# Editing a minibinder against an Agarivorans DUF4156 protein

The starting design, a 94-residue minibinder, rests its third and fourth helices and the long loop between them against the strands and neighboring residues of its target, a DUF4156 domain-containing protein from Agarivorans.

Target sequence: MKKTLLVASAIALLGACSSSAPEQNQGVMITEKSTDVVDCNILGVFNVDPQSLDSDSGKQELSQRVISLKGNAVQLIPLTTAEPELVSAHVYQCPEAS

Starting design: SLKEKIERIADLIVRKGGDELRRKMSSLSEEARRRALILIAFRIYNQQYGVDEKLPELPGEISEEELEALKIIQAFLKRNPPSPEEIREAVERQ

A model of the two together, with the target as the first chain:
């Protein structure tokens, strides 16, 4: 009960959700965790420059690409063989979310 | 290696699918079928072992053939999910 939970709760509405809970953008869940998409169908894959994910416009473009593939979620998965590290975007349709 | 483990799960899917998967994907290139199998196998591995592994290779952009293969394989696996034991045996190769 000695946690700083109340401060984290206020941040969780805006910022902390991106650090431990999946981010939402234009109705698309953006996650790095496979557990967030366990019951979903994979619909597509594309590579994303991680620098584009640092901007609001890059995240909006990512979400629009997901929507164009008829997805409602995307998992971002780093690649081990690239320098700088590249990110693979795995697009899902999660039936319970729709 | 992780790559080898994922490939073994892909091979398990091919064995379970048998003639059904082979026939449904017969018009698709071998490359598209294999790439789709690898993507699904990678997902199965992470779910089985509760991990978020990085991909060992760059998957590239999805083709229409890969998308069709993904649809066919995922529909089959929804009806015929591999058991945790089948996945473990494929990965560990007793």
């Amino acid at each position: 009960m000695k946690k700083t939970l109340l401060v984290a709760s206020a941040i969780a509405l805006l910022g902390a959700c991106s650090s431990s809970a999946p981010e939402q953008n234009q109705g698309v869940m953006i996650t790095e965790k496979s557990t967030d998409v366990v019951d979903c169908n994979i619909l597509g894959v594309f590579n994303v420059d991680p620098q584009s994910l640092d901007s609001d416009s890059g995240k909006q473009e990512l979400s629009q690409r997901v929507i164009s593939l008829k997805g409602n979620a995307v998992q971002l998965i780093p690649l081990t063989t690239a320098e700088p590290e590249l990110v693979s975007a795995h697009v899902y349709q999660c039936p319970e979310a729709s | 290696s992780l790559k080898e483990k994922i490939e073994r799960i892909a091979d398990l899917i091919v064995r379970k699918g048998g003639d059904e998967l082979r026939r449904k994907m017969s018009s698709l290139s071998e490359e598209a079928r294999r790439r789709a199998l690898i993507l699904i196998a990678f997902r199965i591995y992470n779910q089985q072992y509760g991990v978020d592994e990085k991909l060992p290779e760059l998957p590239g952009e999805i083709s229409e053939e890969e998308l069709e293969a993904l649809k066919i394989i995922q529909a089959f696996l929804k009806r015929n999910p591999p058991s945790p034991e089948e996945i473990r045996e494929a990965v560990e190769r007793q």

All structures and effects on binding are computed, and none is tested by experiment. Each step edits binder residues in the parent, the best design so far.

## Arginine 43 to phenylalanine

In the third helix, binder Arg43 hydrogen-bonds to the backbone of target Val37, Val38 and Cys40 and leans on Tyr92. Does phenylalanine here enhance affinity over the parent?

No, predicted affinity is greatly diminished, and no reliable pose emerges. Phenylalanine cannot make those hydrogen bonds, but whether that causes the drop is unclear.

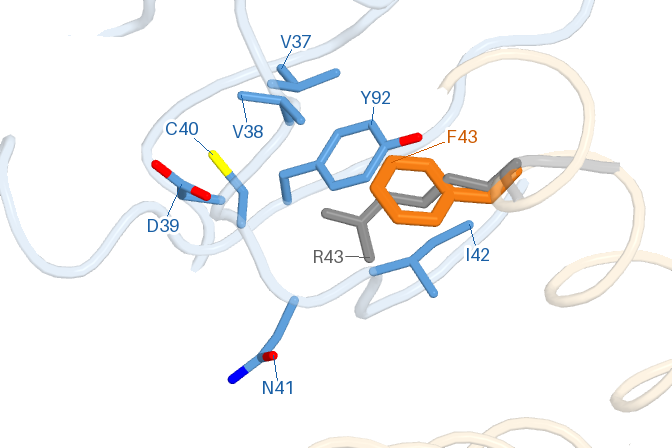
Arginine 43 to phenylalanine, laid onto the parent's pose, with the old side chain gray, the new one orange, and target residues including Val37, Cys40 and Tyr92 blue. Throughout, dashed lines are the polar contacts of just the one model drawn; the discussion ignores those that don't recur across predictions.

## Phenylalanine 42 to leucine, valine 51 to threonine

Binder Phe42, in the third helix, rests on target Ile77, while the loop's Val51 hydrogen-bonds through its backbone to target Ser34. Are these edits expected to increase affinity?

No; a large decrease is expected, with no dependable pose. Leucine may cover the hydrophobic surface less well than a ring, though either edit could be responsible.

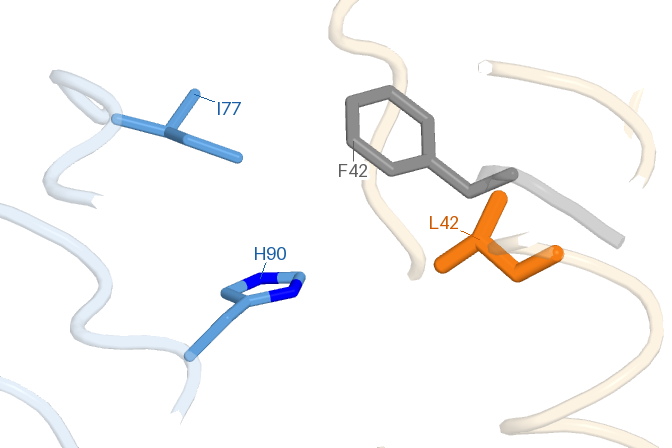
Phenylalanine 42 to leucine, beside target Ile77 and His90.

## Valine 51 to asparagine, lysine 78 to serine

Binder Val51 has its backbone bond to target Ser34, and Lys78, in the binder's fourth helix, grazes target Asn41. True or false: these edits would cost some binding.

True, binding is predicted to weaken, and the placement becomes uncertain. Neither old side chain makes much contact, so the interface offers little explanation.

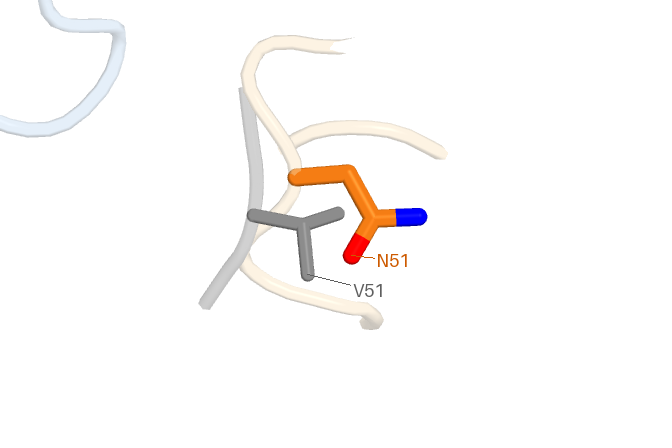
Valine 51 to asparagine, with no target residue near enough to draw.

## Aspartate 52 to glutamate, lysine 54 to aspartate

In the loop, binder Asp52 touches target Lys33 and hydrogen-bonds to Ser34. Binder Lys54 lies against target Pro78 and Thr80 and forms a salt bridge with Glu85. Could these edits boost binding?

No, predicted binding falls sharply, without a settled pose. The longer glutamate may misplace the hydrogen bonds, and aspartate may repel target Glu85.

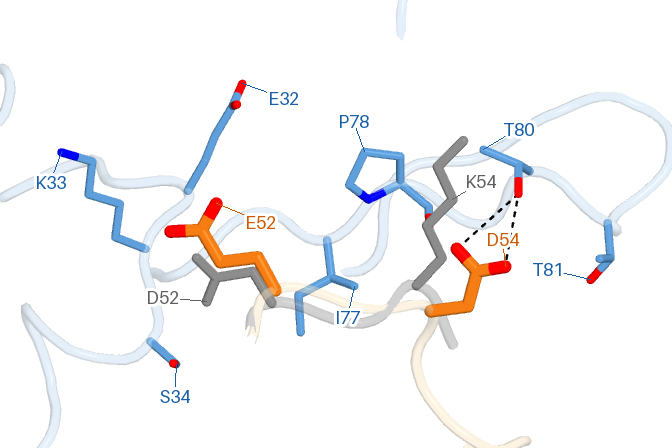
Aspartate 52 to glutamate and lysine 54 to aspartate, near target Lys33, Ser34, Pro78 and Thr80.

## Valine 51 to phenylalanine

Binder Val51, bonded to target Ser34 only through its backbone, now changes alone. Can you tell whether the variant loses or gains affinity?

It loses predicted affinity and has no trustworthy pose. Phenylalanine offers the same backbone atoms, so valine may matter for the loop's shape.

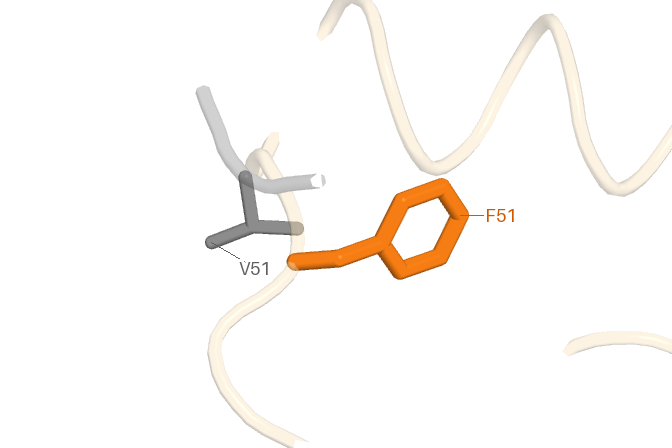
Valine 51 to phenylalanine, laid onto the parent's pose, with no target residue close enough to show.

## Leucine 67 to phenylalanine, lysine 78 to alanine

In the fourth helix, binder Leu67 meets target Leu43, and binder Lys78 skims target Asn41. For binding, is this variant an upgrade or a downgrade?

A steep downgrade is predicted, with no convincing placement. The ring may be too bulky for leucine's site, but its effect is not separated from the alanine's.

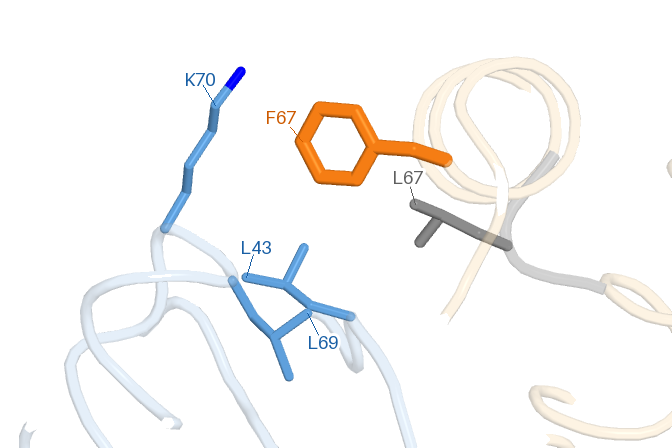
Leucine 67 to phenylalanine, among target Leu43, Leu69 and Lys70.

## Lysine 54 to arginine, glutamate 61 to lysine

Both loop residues form salt bridges: binder Lys54 with target Glu85, and binder Glu61 with target Arg65. The latter glutamate also touches target Phe46. Does this variant show enhanced affinity?

No, modeled affinity is diminished and the pose is unresolved. Arginine keeps its position's charge, so the reversal beside target Arg65 is a plausible, unproven cause.

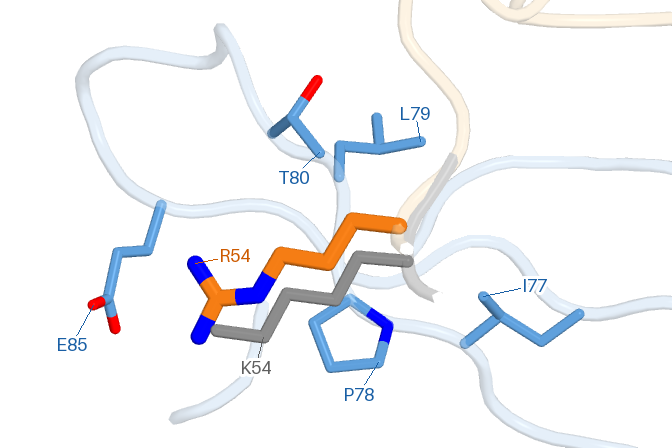
Lysine 54 to arginine, near target Pro78, Thr80 and Glu85.

## Lysine 54 to valine

Binder Lys54 reaches along target Pro78 and Thr80 to Glu85. Is valine expected to increase affinity?

No; a decrease is expected. The pose shifts, and Val54 meets target Leu79 and Ser88. Some contacts form elsewhere, but binder Phe42 leaves target Ile77 and binder Gln47 leaves target Val38. A short, branched side chain apparently cannot hold lysine's arrangement.

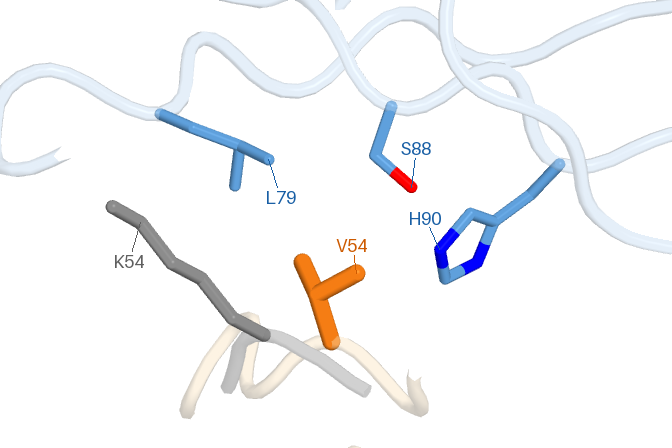
Lysine 54 to valine, with the parent laid onto the new pose, near target Leu79, Ser88 and His90.

## Proline 56 to isoleucine

In the loop, binder Pro56 only brushes target Thr80 and Thr81. True or false: isoleucine would cost some binding.

True, much of the predicted binding is lost, and no clear pose remains. Such light contacts do not explain this; proline's ring may hold the loop in a useful shape.

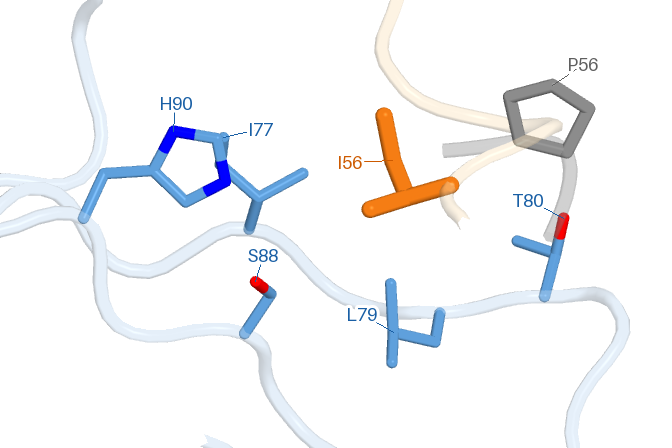
Proline 56 to isoleucine, with target Leu79, Thr80 and Ser88.

## Leucine 39 to isoleucine, arginine 43 to isoleucine

The parent is still the starting design. In its third helix, Leu39 sits on target Val45, and Arg43 bonds to the target backbone beside Tyr92. Could two isoleucines boost binding?

Yes, predicted binding improves, and this variant becomes the parent. Binder Ile39 lightly touches target Ile42 and Val45, binder Ile43 meets target His90, and binder Gln47 gains a hydrogen bond to target Val37's backbone. Arginine's bonds and binder Lys54's salt bridge disappear, so neither seems essential. Hydrophobic packing may suit this patch, though neither edit can be credited alone.

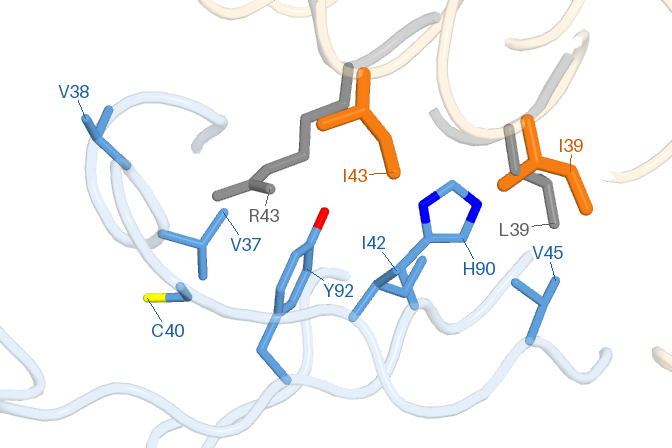
Leucine 39 and arginine 43 to isoleucine, facing target Ile42, Val45, His90 and Tyr92.

## Isoleucine 39 to phenylalanine, leucine 55 to arginine

Binder Ile39 just reaches target Ile42 and Val45. In the loop, binder Leu55 covers target Ile77 and Leu79 and pairs its backbone with Pro78 and Thr80. Would you say this variant loses or gains affinity?

It loses computed affinity. Phe39 contacts target Ile42, Val45 and His90. Arg55 keeps the backbone pairing and bonds to target Ser88 but leaves Ile77, while binder Ile62 loses its backbone bond to target Val45. Placing a charge on a hydrophobic patch may outweigh the added contacts.

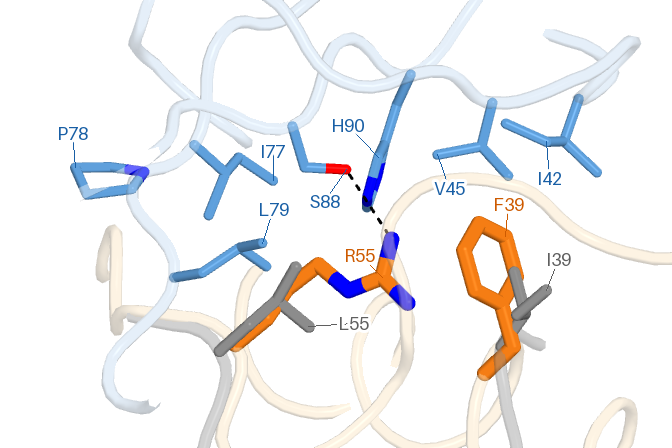
Isoleucine 39 to phenylalanine and leucine 55 to arginine, near target Ile42, Val45, Ile77 and Ser88.

## Phenylalanine 42 to glycine, proline 59 to leucine

Binder Phe42 now lies on target Ile77 and His90, while the loop's Pro59 scarcely meets target Asn47. Is this variant an upgrade or a downgrade for binding?

A predicted downgrade. Leu59 reaches target Asn47, Leu79 and Leu86, but Gly42 makes no lasting contact, and binder Leu55 slips off target Ile77. Removing the ring probably costs more than leucine adds, and glycine may also loosen the helix.

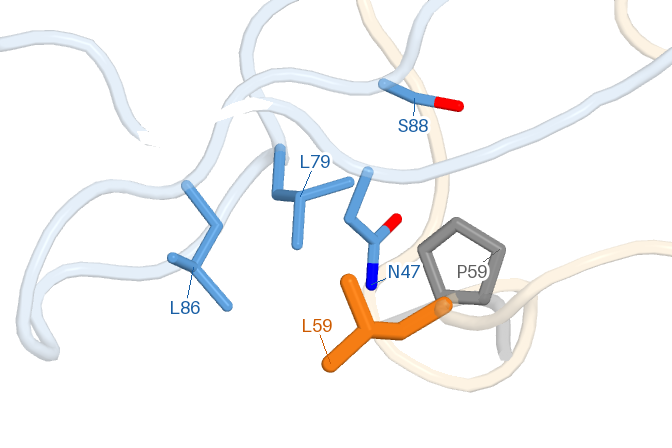
Proline 59 to leucine, beside target Asn47, Leu79, Leu86 and Ser88.

## Isoleucine 62 to serine

Late in the loop, binder Ile62 rests on target Gly44 and Val45 and pairs with Val45's backbone. Does serine enhance affinity over the parent?

Yes, predicted affinity is enhanced, and the edit is carried forward. Ser62 keeps the pairing and adds a side-chain hydrogen bond to target Val45's backbone. A small hydroxyl group seems to suit this strand's available backbone better than hydrophobic bulk does.

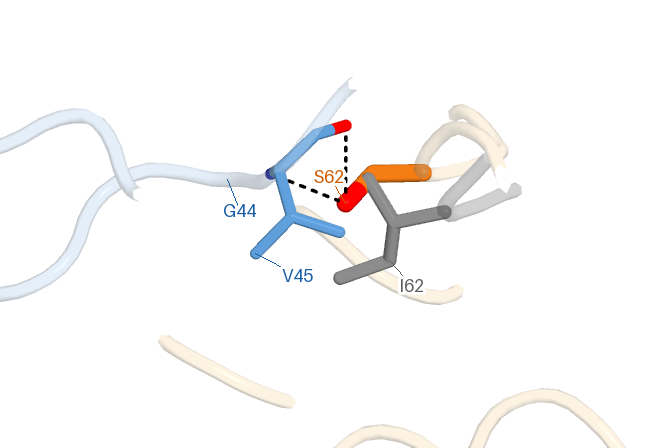
Isoleucine 62 to serine, against target Gly44 and Val45.

## Isoleucine 43 to tryptophan, glutamine 47 to valine

In the third helix, binder Ile43 now contacts target Ile42 and Tyr92, and binder Gln47 touches target Val38. Are these edits expected to increase affinity?

Yes, an increase is expected, and both join the parent. Both positions keep their packing partners, Trp43 adds a hydrogen bond to target Val37's backbone, and binder Ile39 settles onto target Ile42. Tryptophan combines a broad ring with a hydrogen-bond donor that phenylalanine lacks, which may help here.

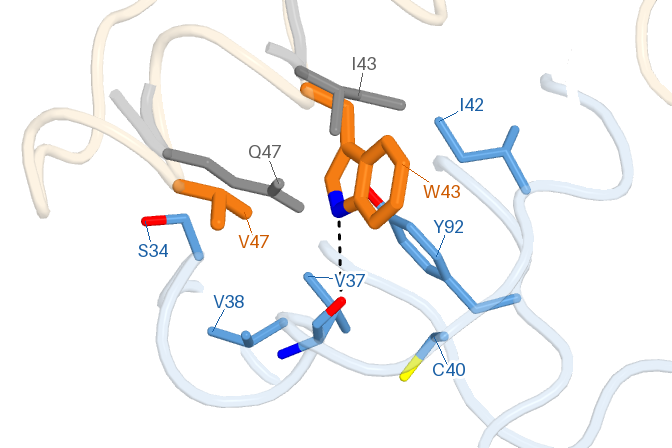
Isoleucine 43 to tryptophan and glutamine 47 to valine, near target Val37, Val38, Ile42 and Tyr92.

## Valine 47 to glutamine

Binder Val47 sits against target Val38. True or false: restoring glutamine would cost some binding.

False; predicted binding stays about level, and the parent keeps valine. Gln47 still touches target Val38 and adds a bond to Ser34's backbone without evident benefit. This reversal points to tryptophan as the source of the previous gain.

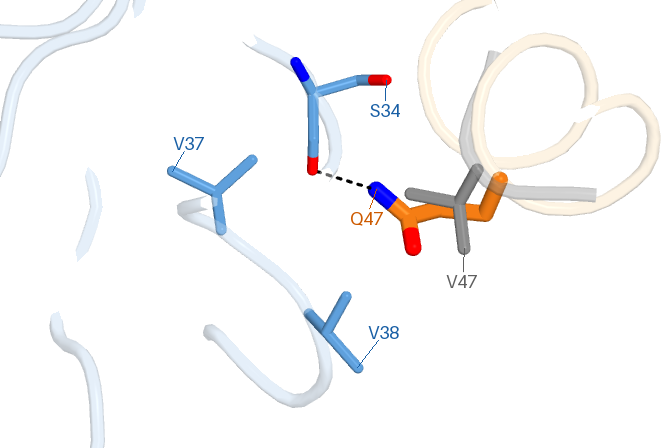
Valine 47 to glutamine, beside target Ser34, Val37 and Val38.

## Isoleucine 40 to leucine, phenylalanine 42 to tyrosine

In the third helix, binder Ile40 grazes target Ile42, and binder Phe42 covers target Ile77 and His90. Could these edits boost binding?

No, predicted binding drops greatly. Leu40 presses on target Ile42 and Tyr42 keeps the ring's partners, so the contacts do not explain the loss. Burying tyrosine's hydroxyl without a partner is one possibility.

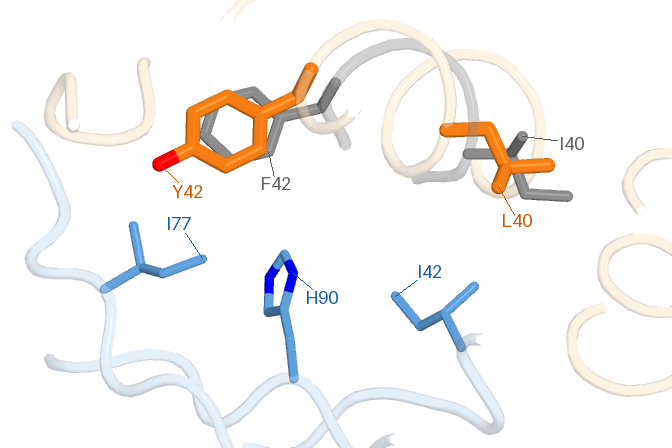
Isoleucine 40 to leucine and phenylalanine 42 to tyrosine, with target Ile42, Ile77 and His90.

## The resulting design and what the target favors

The best design carries leucine 39 to isoleucine, arginine 43 to tryptophan, glutamine 47 to valine and isoleucine 62 to serine. It is predicted to bind far better than the start, with a confidently modeled interface.

Final sequence: SLKEKIERIADLIVRKGGDELRRKMSSLSEEARRRALIIIAFWIYNVQYGVDEKLPELPGESSEEELEALKIIQAFLKRNPPSPEEIREAVERQ

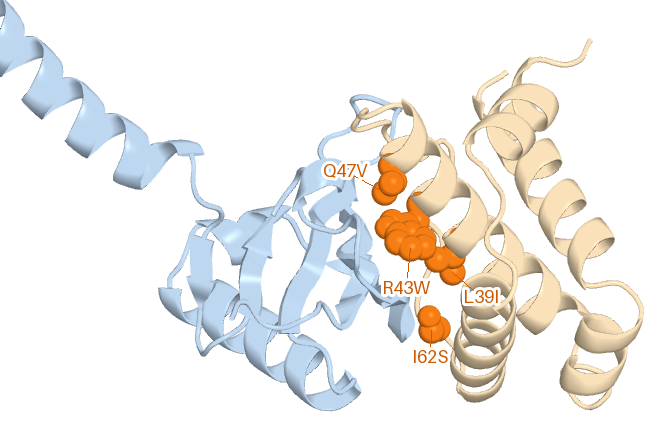
The final complex, with the target pale blue, the binder pale orange, and side chains that differ from the start as orange spheres.

On the binder's third helix, the predictions favor a hydrophobic face: Ile39 on target Ile42 and Val45, Phe42 on target Ile77 and His90, and Trp43 on target Ile42 and Tyr92, with a hydrogen bond to Val37's backbone. Binder position 47 accepts valine or glutamine.

In the binder's loop, they favor hydrogen bonds to the target backbone from Asp52, the backbone of Leu55 and a small, polar Ser62. They also favor keeping binder Leu55 hydrophobic, the long Lys54 in place, and Glu61 acidic beside target Arg65. On the fourth helix, binder Leu67 ends up against target Leu69, while binder Leu70 and Gln74, both unedited, meet target Ile42.

The predictions argue against phenylalanine at binder position 43 or 51, valine at 54 and isoleucine at 56, so even loop side chains with little contact deserve care. Less certainly, since the evidence comes from paired edits, they discourage replacing binder Phe42, enlarging Leu67, putting a charge at 55, or reversing the charge at 54 or 61.